# Tuning an antibody Fv against RecX

The target is the regulatory protein RecX from Muribaculaceae, or possibly one domain of it. The binding site lies near the C-terminal end of the sequence shown.

Target sequence: MTKKEFEERTGYTIPEDRYKEIEAMYLEAGEGIDKDAFCKDFKHHSDSVLLYRYYQQSTNLKEKLDDLRAERLETARLLIKEAADIDSATLRNQAIKLLGHKTYLREKIKLGIEFDAYDYELVTEFL

Starting Fv: VH: EVKLLESGPGLVAPSESLSITCTISGFPLKKYRMSWIRQPPGKGLEWLGVISKDGNTYFNSLFKSRLSITRDNSKSQVFLEMDSLQTDDTAMYYCAKLFFDPDSDYWGQGTSVTVSS VL: EIVMTQSPKFMSTSIGDRVNITCKATQNVGLLLTWYQQKPGQSPQALIFLADSRYTGVPARFTGSGSGTDFTLTINNVKSEDLADYFCLQETYESSTFGSGTKLEIK

The site includes a helical stretch carrying His101, Lys102, Leu105, Arg106, Ile109 and Lys110, a loop running through Gly112 to Phe115, and another helical stretch carrying Tyr120, Val123 and Thr124. Numbering is sequential along each chain and follows no antibody scheme.

Every verdict on binding is a prediction drawn from a modeled interface, so neither structures nor outcomes are measured. Each candidate is compared with the parent sequence, the best design up to that point.

## 1. Heavy-chain Arg33Asn and light-chain Gly30Asp

Heavy-chain Arg33 hydrogen-bonds to target Tyr120 and, through its backbone, to Glu114. Light-chain Gly30 grazes target Val123, Thr124 and Leu127. What happens when they become asparagine and aspartate?

Result: The candidate ranks far lower, and no reliable pose emerges. Asparagine may be too short to reach Tyr120, but either swap could be responsible.

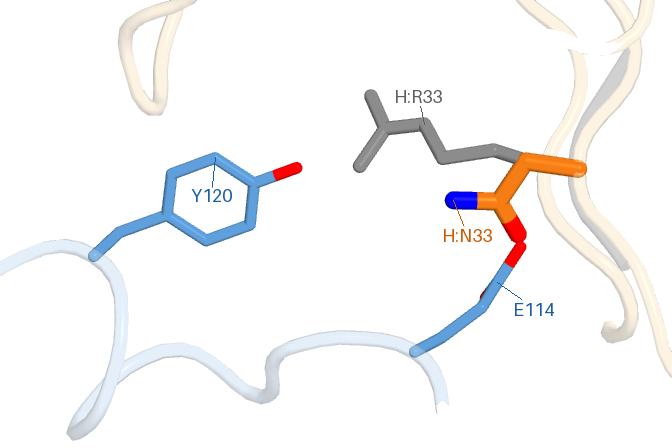
Heavy-chain Arg33Asn is overlaid on the parent pose near target Glu114 and Tyr120, with the old side chain gray, the new one orange and target residues blue. Dashes in these pictures mark polar contacts in a single prediction; the text counts only contacts that most of the models share.

## 2. Light-chain Leu31Gln and Ser53Lys

Light-chain Leu31 rests on target Lys102 and shares a backbone hydrogen bond with Val123, while light-chain Ser53 touches target Arg106. How do glutamine and lysine fare?

Result: Together they are predicted to be strongly deleterious, and the Fv cannot be placed with confidence. Lost nonpolar packing and repulsion from Arg106 are both plausible causes.

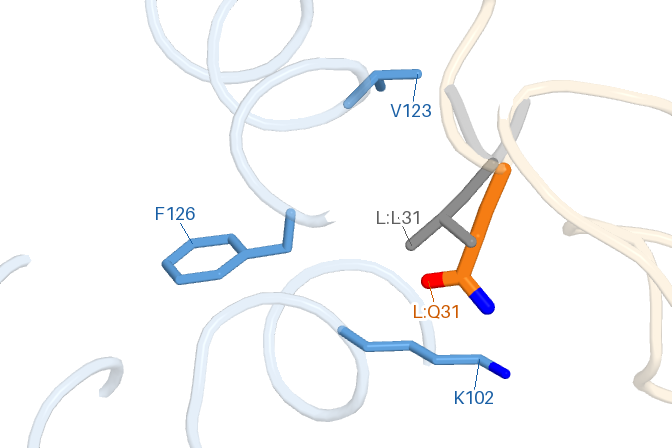
Light-chain Leu31Gln is overlaid on the parent pose near target Lys102, Val123 and Phe126.

## 3. Heavy-chain Asp101Arg and light-chain Leu32Pro

Heavy-chain Asp101 bonds backbone to backbone with target Ile109, and light-chain Leu32 nestles against target Phe115, Tyr120 and Val123. What do arginine and proline do here?

Result: This pair ranks lower, with an uncertain pose. Proline may disrupt the hydrophobic contact, or arginine may suit the basic helix poorly.

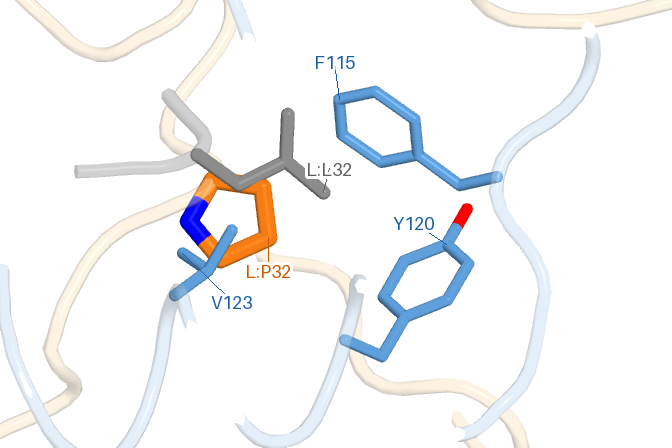
Light-chain Leu32Pro is shown with target Phe115, Tyr120 and Val123.

## 4. Heavy-chain Pro102Tyr

Heavy-chain Pro102, in CDR-H3, leans on target Lys110. How does tyrosine compare?

Result: The swap is predicted to be deleterious and yields no dependable pose. Proline's rigidity may help shape the loop, or tyrosine may be too bulky.

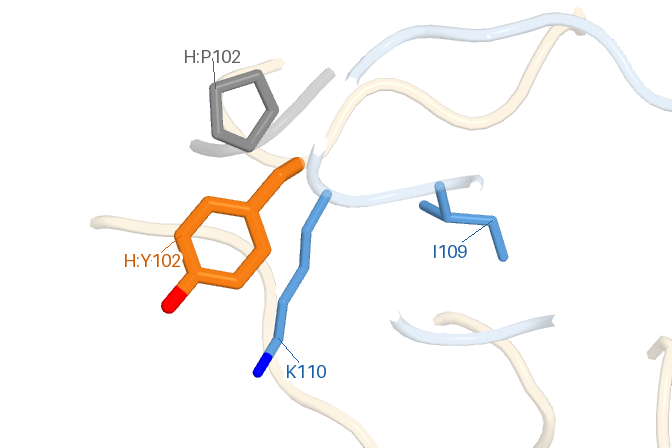
Heavy-chain Pro102Tyr is shown with target Ile109 and Lys110.

## 5. Heavy-chain Phe100Asn

Heavy-chain Phe100 lies against target Ile109 and the loop from Gly112 to Phe115. What follows from placing asparagine there?

Result: The candidate ranks lower, and its pose is unresolved. A small polar amide probably cannot replace a broad ring on this largely nonpolar surface.

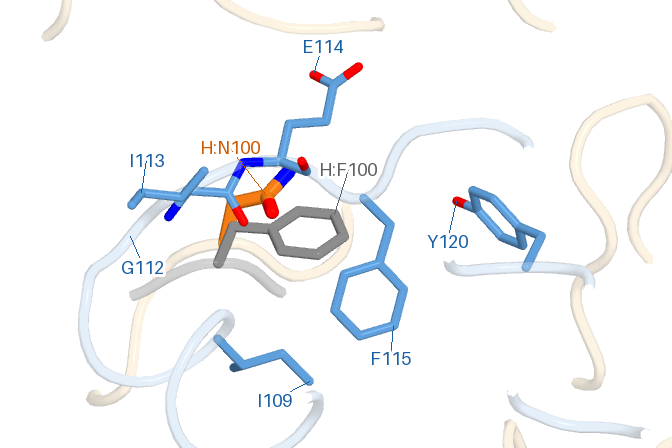
Heavy-chain Phe100Asn is shown with target Ile109, Gly112 through Phe115, and Tyr120.

## 6. Heavy-chain Ser52Trp

Heavy-chain Ser52, in CDR-H2, has no consistent contact with the target. What is the effect of tryptophan?

Result: The swap is predicted to be beneficial and joins the parent sequence. Tryptophan lies against target Glu114 and Tyr120, so its large ring likely spans a gap that serine leaves open.

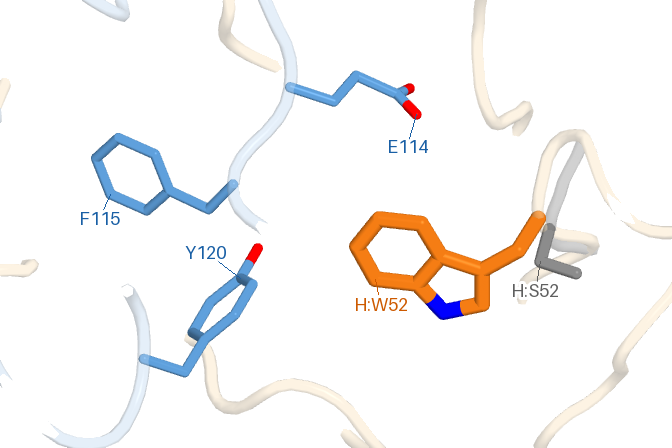
Heavy-chain Ser52Trp is shown with target Glu114, Phe115 and Tyr120.

## 7. Light-chain Asp52Trp

Light-chain Asp52, in CDR-L2, forms a salt bridge with target Lys102. How does tryptophan fare at this position?

Result: It ranks lower. The ring finds no steady partner, and CDR-H3 contacts rearrange, with heavy-chain Phe99 taking over target Ile113 and Glu114 from heavy-chain Phe100. The lost charge pair is the likeliest cost.

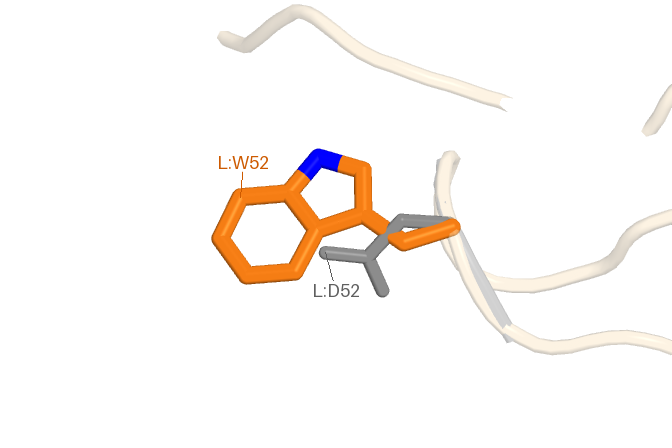
Light-chain Asp52Trp is shown with the parent overlaid on the new pose and no target residue near enough to draw.

## 8. Heavy-chain Phe99Leu and Phe100Leu

Both heavy-chain phenylalanines touch target Ile109, and Phe100 also covers the target loop. What happens with two leucines?

Result: The pair is predicted to be deleterious. Both leucines only brush the target, and heavy-chain Asp101 loses its backbone bond to Ile109, although heavy-chain Arg33 gains a salt bridge with target Glu114. Taken with candidate 5, this suggests that position 100 needs its ring.

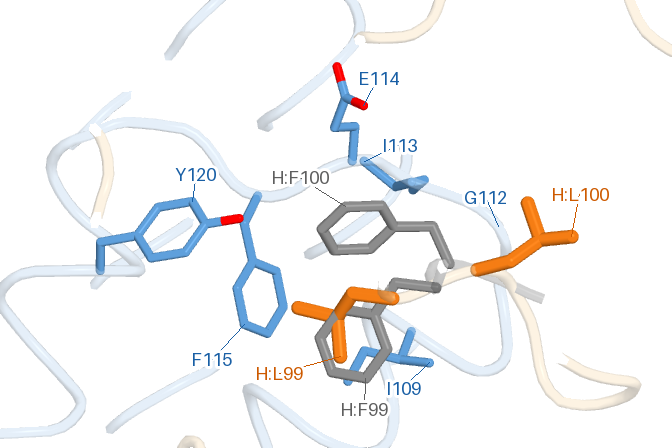
Heavy-chain Phe99Leu and Phe100Leu are shown with target Ile109, Gly112 through Phe115, and Tyr120.

## 9. Light-chain Leu50Arg

Light-chain Leu50, in CDR-L2, sits against target Leu105 and Arg106. How does arginine compare?

Result: This candidate ranks much lower, with no trustworthy pose. The swap probably trades hydrophobic packing for a positive charge beside an already basic helix.

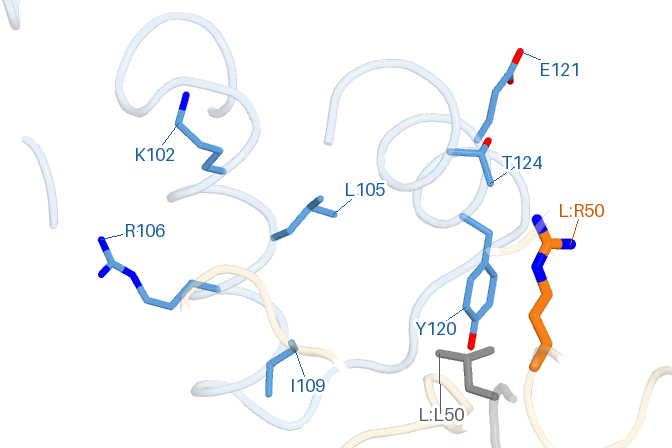
Light-chain Leu50Arg is shown with target residues including Lys102, Leu105, Arg106 and Ile109.

## 10. Heavy-chain Trp52Tyr and light-chain Ser53Gly

Heavy-chain Trp52 contacts target Glu114 and Tyr120, while light-chain Ser53 hydrogen-bonds to target Arg106 in the parent sequence. What do tyrosine and glycine change?

Result: The combination ranks lower. Tyrosine only skims the same partners, glycine makes no lasting contact, and the backbone bond to target Ile109 disappears. Shorter reach at either position could explain the drop.

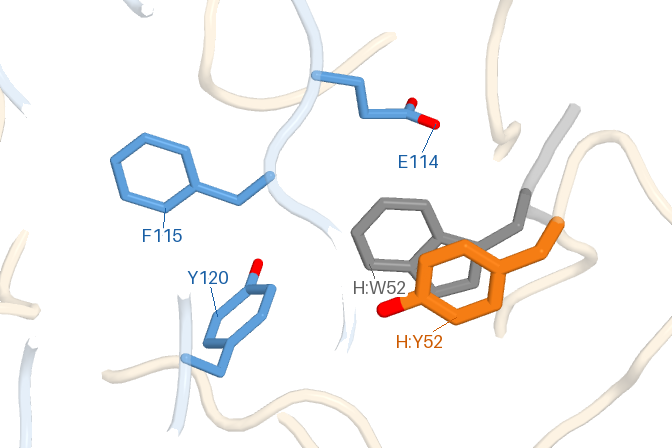
Heavy-chain Trp52Tyr is shown with target Glu114, Phe115 and Tyr120.

## 11. Light-chain Leu31Tyr

In the parent sequence, light-chain Leu31 of CDR-L1 touches target Lys102. What does tyrosine do in its place?

Result: The candidate ranks higher and becomes the parent sequence. Tyrosine contacts target Lys102, Leu105 and Val123, hydrogen-bonds to the Lys102 backbone, and pairs backbones with Val123. Light-chain Leu50 also gains a backbone hydrogen bond to Lys102. A ring with a polar tip seems well suited to this mixed surface.

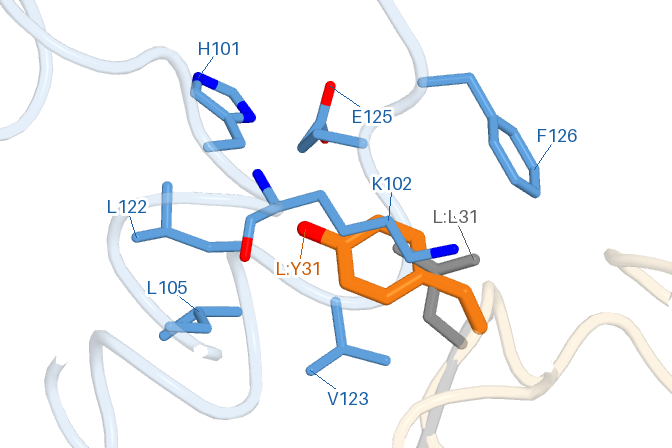
Light-chain Leu31Tyr is shown with target residues including His101, Lys102, Leu105 and Val123.

## 12. Light-chain Gly30His

Light-chain Gly30 now lies just within reach of target Val123, Thr124 and Phe126. What comes of swapping in histidine?

Result: The change is predicted to be deleterious. Histidine settles against target Val123, Thr124 and Leu127, but heavy-chain Trp52, Phe100 and Asp101 each lose a contact. The local gain may come at the expense of the fit elsewhere.

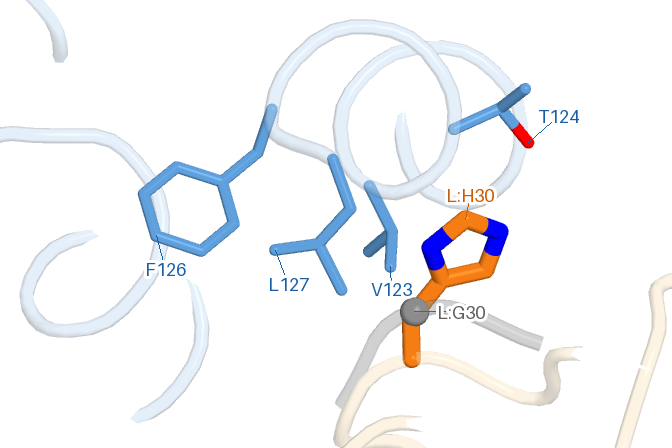
Light-chain Gly30His is shown with target Val123, Thr124, Phe126 and Leu127.

## 13. Heavy-chain Phe99Leu and Asp101Ala

Heavy-chain Phe99 now has no stable target contact, while heavy-chain Asp101 holds its backbone bond to target Ile109. How do leucine and alanine fare?

Result: The pair is predicted to be beneficial, and both swaps are carried forward. Leucine meets Ile109 and alanine keeps the backbone bond, though light-chain Tyr93 loses contact with target Asp116. The added packing or the removed charge may help, but neither swap is tested alone.

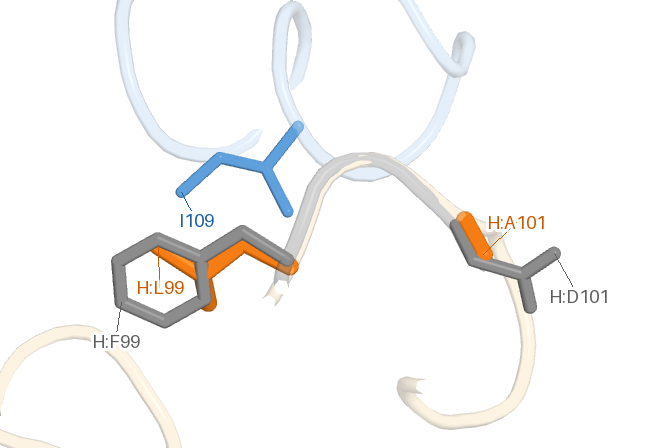
Heavy-chain Phe99Leu and Asp101Ala are shown with target Ile109.

## 14. Light-chain Ser53Lys

Light-chain Ser53 rests against target Arg106. What does lysine do as a single swap?

Result: It ranks far lower. Lysine makes no steady contact, the pose shifts, and heavy-chain Leu99 and Phe100 leave target Ile109. Repulsion from the basic helix is a likely cause, and may also account for candidate 2.

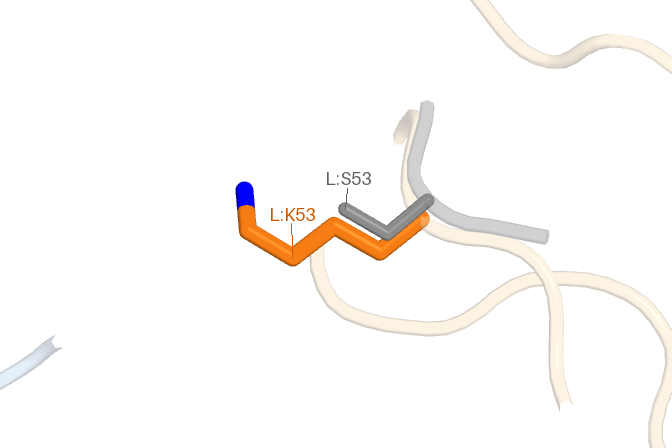
Light-chain Ser53Lys is shown with the parent overlaid on the new pose and no target residue within drawing range.

## 15. Light-chain Tyr31Arg

Light-chain Tyr31 now hydrogen-bonds to target His101 and lies against it, Lys102, Leu105 and Val123. What is the effect of arginine?

Result: The candidate ranks lower. The Fv shifts, arginine touches target Leu127 instead, and heavy-chain Leu99 and Phe100 again lose target Ile109. New salt bridges form elsewhere but apparently cannot offset losing the ring and adding positive charge near Lys102.

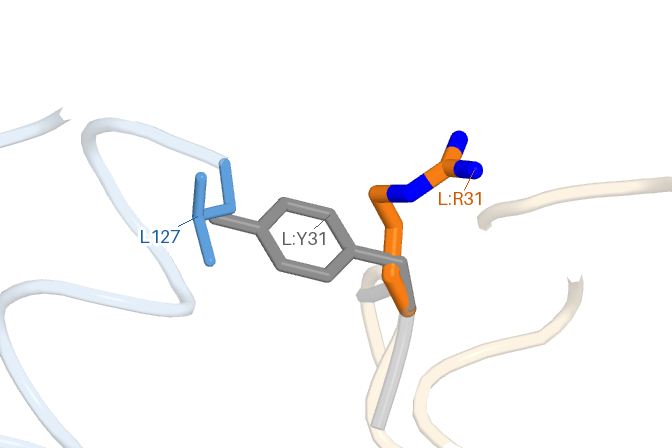
Light-chain Tyr31Arg is shown near target Leu127, with the parent overlaid on the new pose.

## The final design and what the target favors

Candidate 13 is the best design and ranks far higher than the start, with a confidently predicted interface. It carries heavy-chain Ser52Trp, Phe99Leu and Asp101Ala, plus light-chain Leu31Tyr.

Final Fv: VH: EVKLLESGPGLVAPSESLSITCTISGFPLKKYRMSWIRQPPGKGLEWLGVIWKDGNTYFNSLFKSRLSITRDNSKSQVFLEMDSLQTDDTAMYYCAKLLFAPDSDYWGQGTSVTVSS VL: EIVMTQSPKFMSTSIGDRVNITCKATQNVGYLLTWYQQKPGQSPQALIFLADSRYTGVPARFTGSGSGTDFTLTINNVKSEDLADYFCLQETYESSTFGSGTKLEIK

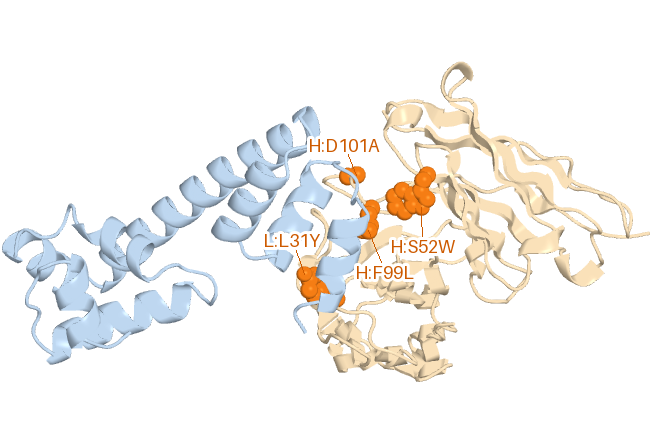
The final complex shows the target in pale blue and the binder in pale orange, with side chains that differ from the start as orange spheres.

The predictions favor three aromatic anchors: heavy-chain Phe100 on target Ile109 and the loop, heavy-chain Trp52 on target Glu114 and Tyr120, and light-chain Tyr31 between target Lys102 and Val123. Along the basic helix, they favor a light chain with hydrophobic Leu50, acidic Asp52 and small, polar Ser53.

In the heavy chain, Leu99 and Ala101 are favored as a pair, with position 101 bonding through its backbone, and Pro102 is preferred to tyrosine. Heavy-chain Tyr32 and Arg33 and light-chain Leu32, Phe49 and Tyr93 also support the modeled interface, though none is varied alone.

Above all, the predictions argue against positive charge at light-chain positions 31, 50 and 53. They also disfavor shrinking the anchors, giving up the salt bridge to target Lys102, and adding bulk at light-chain Gly30, where new local contacts accompany losses across the heavy chain.